Student: The target is the putative colanic acid biosynthesis acetyltransferase WcaB from Enterobacteriaceae, possibly one domain of it: MINKHVVAGDDFTIRHGVTIGNRGADSLACPVIGHGVELGANVILLGDITIGNHVTIGAGSVVLDSIPDHALVVGEKARVKVST

The starting design is a 94-residue minibinder: SILPVGLLDQKVRWDANGELIADATVPADATEAQVEESGETAIEILMMVARRRGYDVAVSVDPRYENGVLIIDLILQDAKGRLLNARINLRKAQ

The predicted pose of the binder on its target:
């Protein structure tokens, strides 16, 4: 589900199950996405936020705040506690 | 009832000629109808990238199959009437 007011920069990669949209009733309060961004599966981006250039957002992440350039965002996931 | 088949992934880029290119993948077992629905989604995603440069209207949409790939040629237009060529290559996953 992607809000029709969303824009993305060059070299944009998106996986299945991603939601990009507004937060609350204002359909214009939606994300602006920079260049070289990769969205993992089932990522949710909501609200009047900016995704910086060359950001990678890990699968399952829920992003409600702006992300600076070159960041790697890791979603909540089960932690592996046992080394082999 | 029929469940829609979504895109597995899509990458959107500007090529050396300044044209907008998308490469998209659907499941290997997608039916022809499901591939067509995924093509509509692929256009929406391509338009996200096109809109950033002011191209918000598709004035021509020309789908065809070529060697098992659904190719969608588009002509996009900005508010000043300038035209942009775009292409989506939509393939079934291996």
């Amino acid at each position: 589900m992607i809000n029709k007011h969303v824009v993305a920069g060059d070299d944009f990669t998106i996986r299945h199950g991603v939601t990009i949209g507004n937060r609350g009733a204002d359909s214009l309060a939606c994300p602006v996405i920079g260049h070289g961004v990769e969205l993992g599966a089932n990522v949710i981006l909501l609200g009047d936020i900016t995704i910086g250039n060359h950001v990678t957002i890990g699968a399952g992440s829920v992003v409600l705040d702006s992300i600076p350039d070159h960041a790697l965002v890791v979603g909540e996931k089960a932690r592996v506690k046992v080394s082999t | 009832s029929i469940l829609p088949v979504g895109l597995l992934d899509q990458k959107v880029r500007w090529d050396a000629n300044g044209e907008l290119i998308a490469d998209a993948t659907v499941p290997a077992d997608a039916t022809e109808a499901q591939v067509e629905e995924s093509g509509e989604t692929a256009i929406e995603i391509l338009m996200m990238v096109a809109r950033r440069r002011g191209y918000d209207v598709a004035v021509s949409v020309d789908p065809r199959y070529e060697n098992g790939v659904l190719i969608i040629d588009l002509i996009l237009q900005d508010a000043k009437g300038r035209l942009l060529n775009a292409r989506i290559n939509l393939r079934k996953a291996q």

Where do they meet?

Tutor: All structures and binding outcomes here are computed, not measured. The binder's second strand and the loop before it pair with the target's backbone between D11 and H16. The binder's first helix lays I45, M48 and V49 against a hydrophobic patch around target F12, while binder W14 and R53 reach target D10. Each round mutates the parent, meaning the best design so far.

Student: Binder K11, in the second strand, rests against target T13. Is K11→S predicted to be an improvement?

Tutor: No, a step backward. Serine only grazes target F12 and T13, though binder L3 gains contact with target I14 and H16. Lysine's longer chain probably covers the neighbouring strand better.

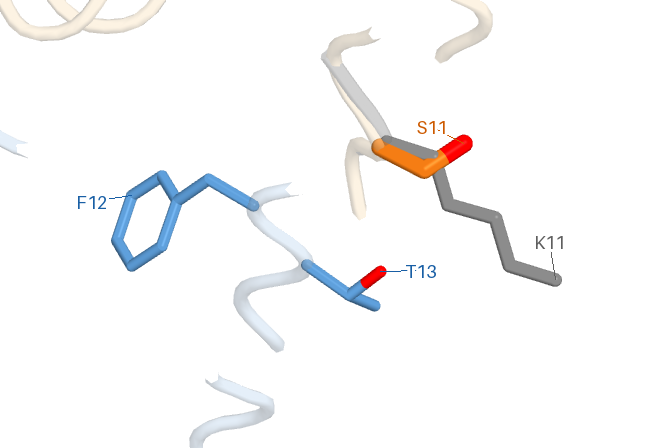
K11→S beside target F12 and T13, with the old side chain gray, the new one orange and target residues blue. Throughout, dashed lines are the polar contacts of just the one model drawn; only those that persist from model to model count as bonds in the text.

Student: Binder L7, in the loop, just brushes target H16. Is L7→H expected to keep, gain or lose binding?

Tutor: It is expected to gain, and becomes the parent. Histidine also just brushes H16, but binder V5 now meets target V18, and binder G6 and D9 hydrogen-bond to the backbone of target G17 and H16, respectively. The benefit seems indirect, perhaps a better-seated loop.

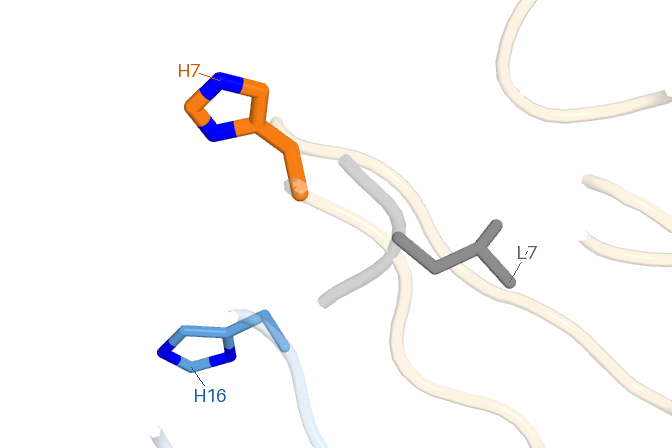
L7→H near target H16, with the old binder laid onto the new pose.

Student: Binder V12 pairs its strand backbone with target D11 and F12. Does V12→Q improve complementarity?

Tutor: No, predicted binding worsens sharply. Glutamine keeps the F12 pairing and adds a hydrogen bond to that backbone, but the D11 pairing goes. Compact, beta-branched valine probably holds the strand in shape better.

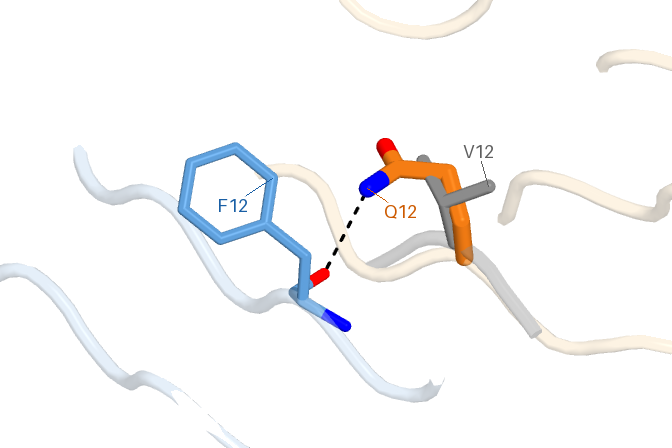
V12→Q beside target F12.

Student: In the same strand, binder Q10 pairs with the backbone of target I14. Is Q10→F predicted to beat the parent?

Tutor: No, it falls far behind. No reliable bound arrangement emerges, so contacts cannot explain why. The rigid ring may be hard to accommodate.

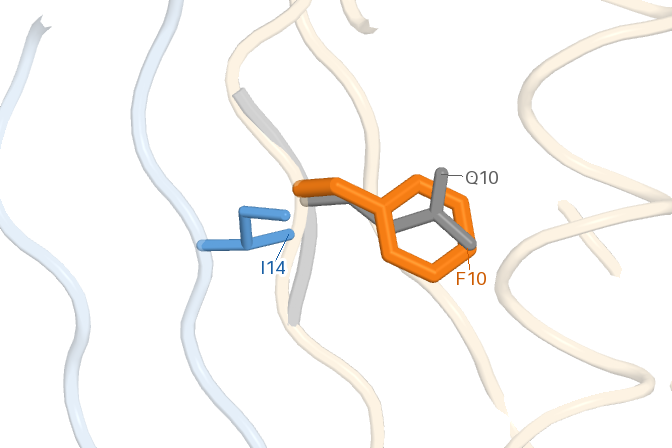
Q10→F beside target I14.

Student: Binder G6, in the loop, makes a backbone hydrogen bond with target G17. What is expected of G6→M?

Tutor: A likely loss of binding. Methionine only skims target H16 and G17, and binder V5 takes up the G17 pairing. A long side chain may suit this loop poorly.

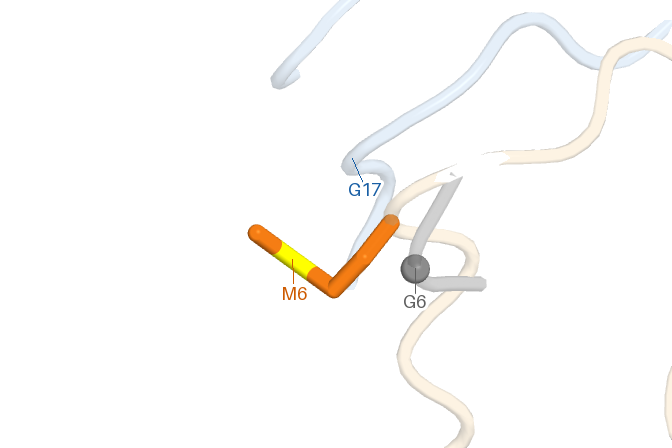
G6→M beside target G17.

Student: Back at binder V12, paired with target D11 and F12, does V12→W improve the fit?

Tutor: No, modelled binding is far worse, with no dependable placement of the binder. Since polar glutamine and bulky tryptophan both fare badly, the position probably needs a small nonpolar side chain.

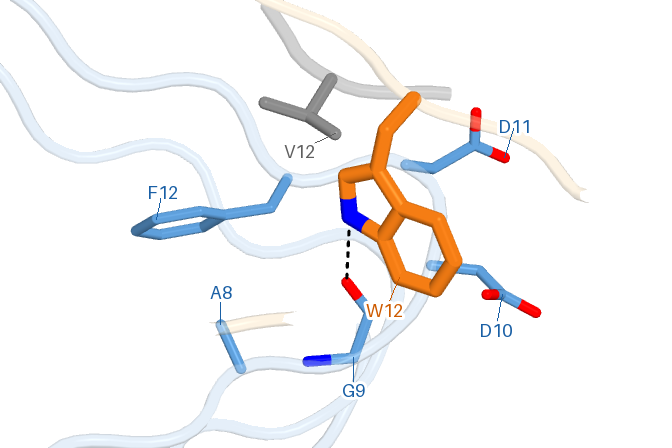
V12→W with target A8, G9, D10, D11 and F12.

Student: Binder L8, in the loop, shares a backbone hydrogen bond with target H16. Is L8→A a predicted improvement?

Tutor: No, roughly equal, so the parent stays. Alanine lightly touches target I14, R15 and H16, and binder S1 loses its pairing with target N22. Leucine's side chain apparently contributes little.

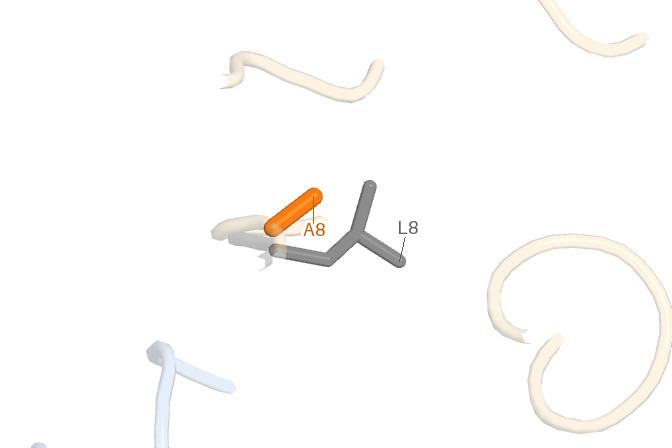
The binder's L8→A mutation in close-up.

Student: Binder E44, on the helix, lies against target I2. Should E44→I keep, gain or lose binding?

Tutor: It is predicted to lose binding. Isoleucine still meets target I2, but binder S1 lets go of target N22, and binder I2 of target T19. The cost may lie in that loosened N-terminus, as the local contact doesn't explain it.

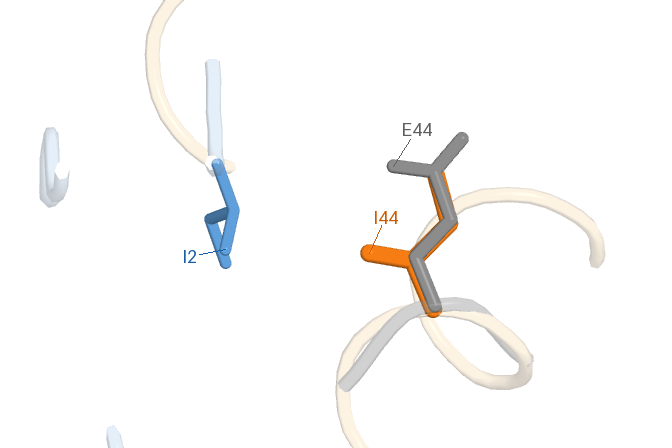
E44→I beside target I2.

Student: Binder W14, in the second strand, leans on target D10 and hydrogen-bonds to it. Does W14→Y improve complementarity?

Tutor: Yes, predicted binding improves, and this becomes the parent. Tyrosine leans on D10 without the hydrogen bond, and binder R52 loses touch with target G9. The contacts don't account for the gain, though a smaller ring may fit more easily.

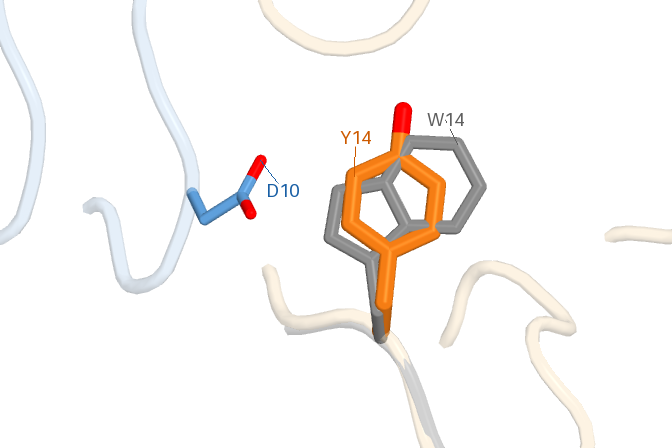
W14→Y beside target D10.

Student: Binder D9, in that strand, lies against target R15 and hydrogen-bonds to both the backbone and side chain of target H16. Is D9→S predicted to improve on the parent?

Tutor: No, a large step backward. Serine retains only the bond to the H16 backbone. It probably lacks the reach and negative charge that suit aspartate to this arginine and histidine.

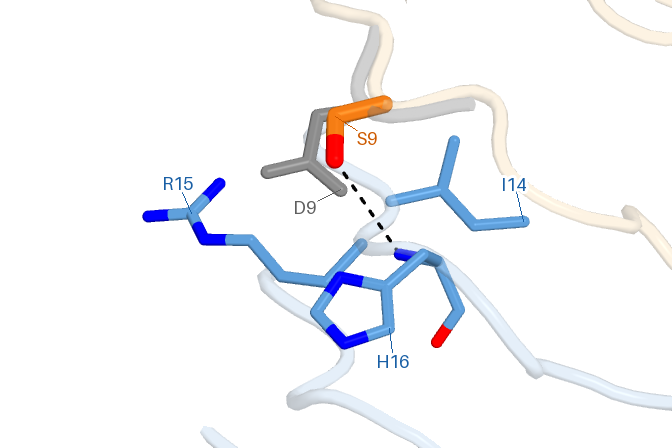
D9→S with target I14, R15 and H16.

Student: Binder I45, on the helix, sits against target F12 and I14. How is binding expected to respond to I45→H?

Tutor: With a heavy loss. Histidine touches I14 but leaves F12, and binder S1, L3 and V5 lose contacts with target N22, I20 and I14, respectively. A polar ring is probably a poor match for this hydrophobic patch.

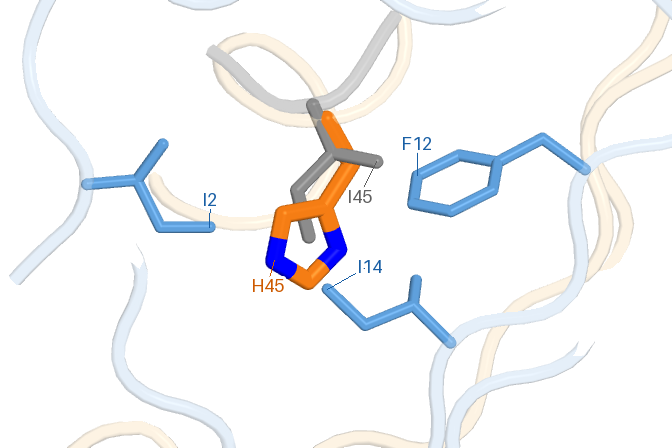
I45→H with target I2, F12 and I14.

Student: Binder L8 still pairs with the backbone of target H16. Does L8→F make a better interface?

Tutor: No, computed binding worsens. Phenylalanine keeps the pairing and presses against H16, but the same S1, L3 and V5 contacts disappear as in the previous round. Given that alanine is tolerated, extra bulk may be displacing the binder's N-terminal segment.

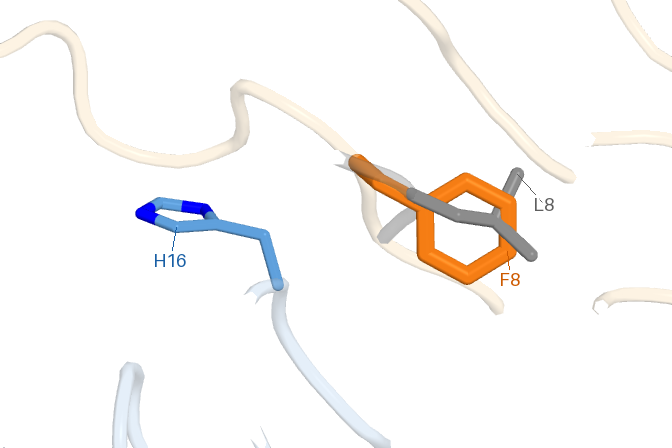
L8→F beside target H16.

Student: Returning to binder D9, with its hold on target R15 and H16, is D9→L a predicted step forward?

Tutor: No, a long step back. Leucine keeps the R15 contact but loses the hydrogen bonds to H16, and the binder's N-terminal segment loosens again. Serine and leucine each preserve part of aspartate's role, which suggests that packing and polar bonding are needed together.

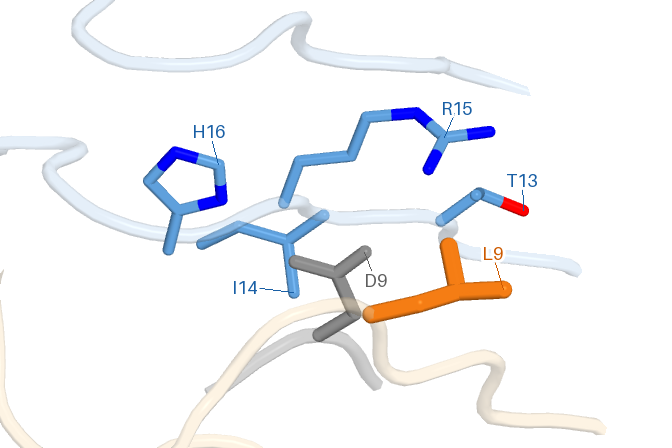
D9→L with target T13, I14, R15 and H16.

Student: Binder R53, on the helix, forms a salt bridge with target D10. Is R53→N likely to keep, gain or lose binding?

Tutor: A loss is expected. Asparagine has no lasting contact with the target, and neighbouring binder R52 shifts from target V7 to G9 and H35. A short, neutral side chain presumably cannot replace the charge pair.

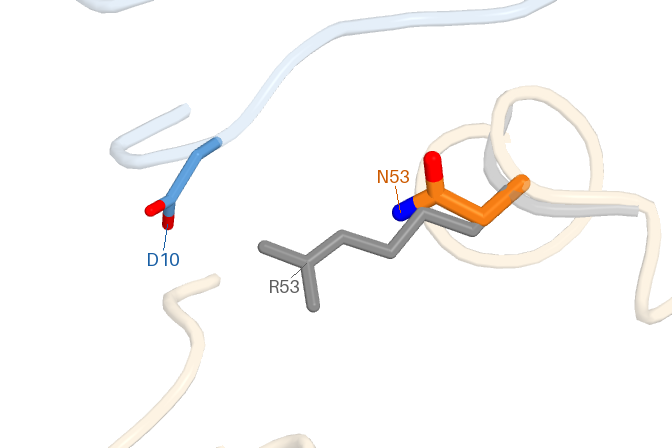
R53→N near target D10.

Student: Does R53→Y, replacing that same bridge partner of target D10, improve complementarity?

Tutor: No, predicted binding worsens greatly. Tyrosine only brushes target D10 and H35. Both replacements point to the value of positive charge here, although the contacts don't show why tyrosine costs more.

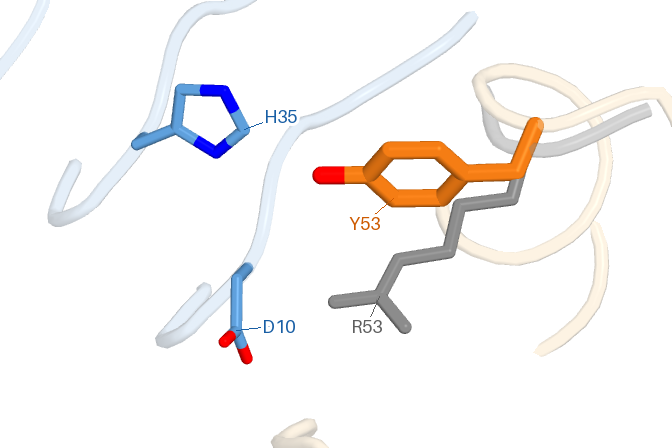
R53→Y with target D10 and H35.

Student: Binder Y14 rests on target D10. Is Y14→I predicted to outdo the parent?

Tutor: No, it does worse. Isoleucine still contacts D10, and binder L3 even gains contact with target I2, so the reason is unclear. Tyrosine's advantage over both tryptophan and isoleucine suggests a preference for a medium-sized aromatic side chain.

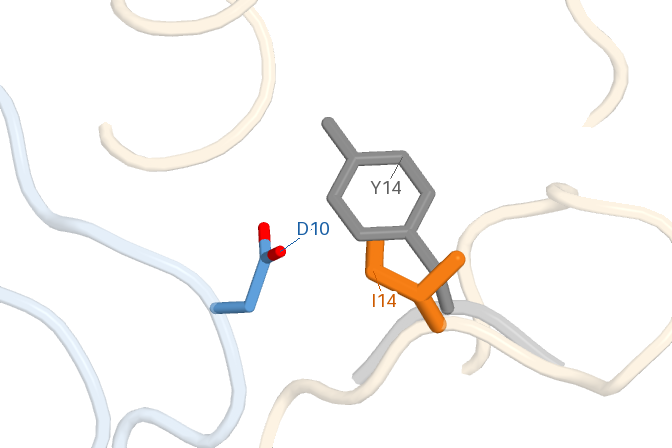
Y14→I beside target D10.

Student: Binder P4, in the first strand, scarcely reaches target V18. Is P4→H expected to keep, gain or lose binding?

Tutor: A gain is expected, and it becomes the parent. Histidine lies against target T19 and hydrogen-bonds to it. Its polar ring plausibly suits threonine's hydroxyl, and removing proline may also favor a regular strand.

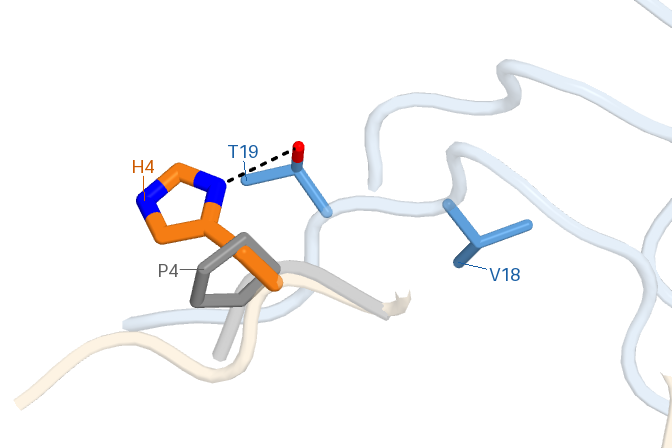
P4→H with target V18 and T19.

Student: Binder G6 has its backbone bond to target G17. Does G6→S improve the fit?

Tutor: No, predicted binding is about unchanged, so glycine stays. Serine skims target H16 and G17, binder H4 shifts its packing from target T19 to G17, and binder V5 no longer packs against target V18. The loop seems to tolerate a small side chain better than methionine.

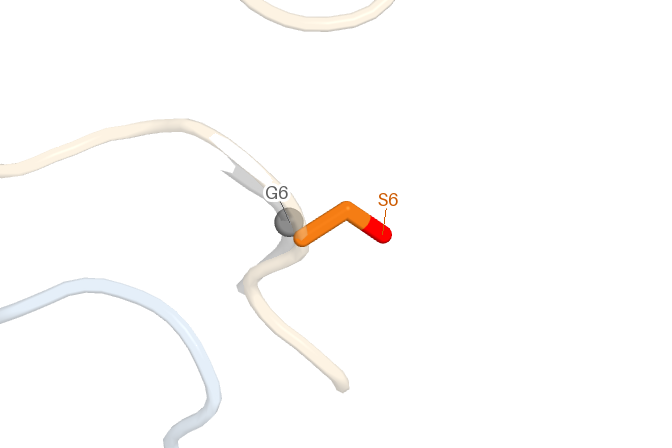
The binder's G6→S mutation in close-up.

Student: Which design comes out best overall?

Tutor: The one carrying L7→H, W14→Y and P4→H. It is predicted to bind far better than the start, with a confidently modelled interface: SILHVGHLDQKVRYDANGELIADATVPADATEAQVEESGETAIEILMMVARRRGYDVAVSVDPRYENGVLIIDLILQDAKGRLLNARINLRKAQ

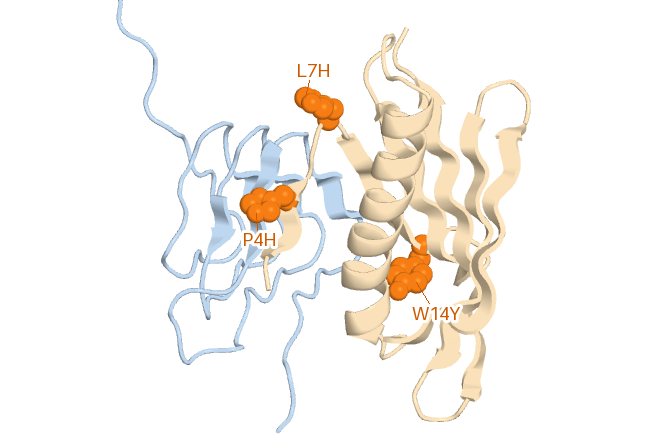
The whole final complex, with the target pale blue, the binder pale orange and the side chains that differ from the start as orange spheres.

Student: What does this target want from a binder?

Tutor: The predictions favor extended backbone pairing, with binder S1, L3, V5, G6, L8, Q10 and V12 following the target from N22 back to D11. Along that stretch of the binder, they favor histidine at 4 for target T19, histidine at 7 apparently for the loop's seating, aspartate at 9 for target R15 and H16, lysine over serine at 11, compact valine at 12 and tyrosine at 14 against target D10.

On the helix, they favor hydrophobic I45 over target F12 and I14, positive R53 near target D10, and glutamate over isoleucine at 44. Binder M48, V49, R51 and R52 also line the interface, though no round tests them.

They disfavor bulky replacements at binder positions 6, 8, 10 and 12, polar ones at 12 and 45, and removing the charge at 9 or 53. Small substitutions at 6 and 8 appear tolerated, but bring no predicted gain.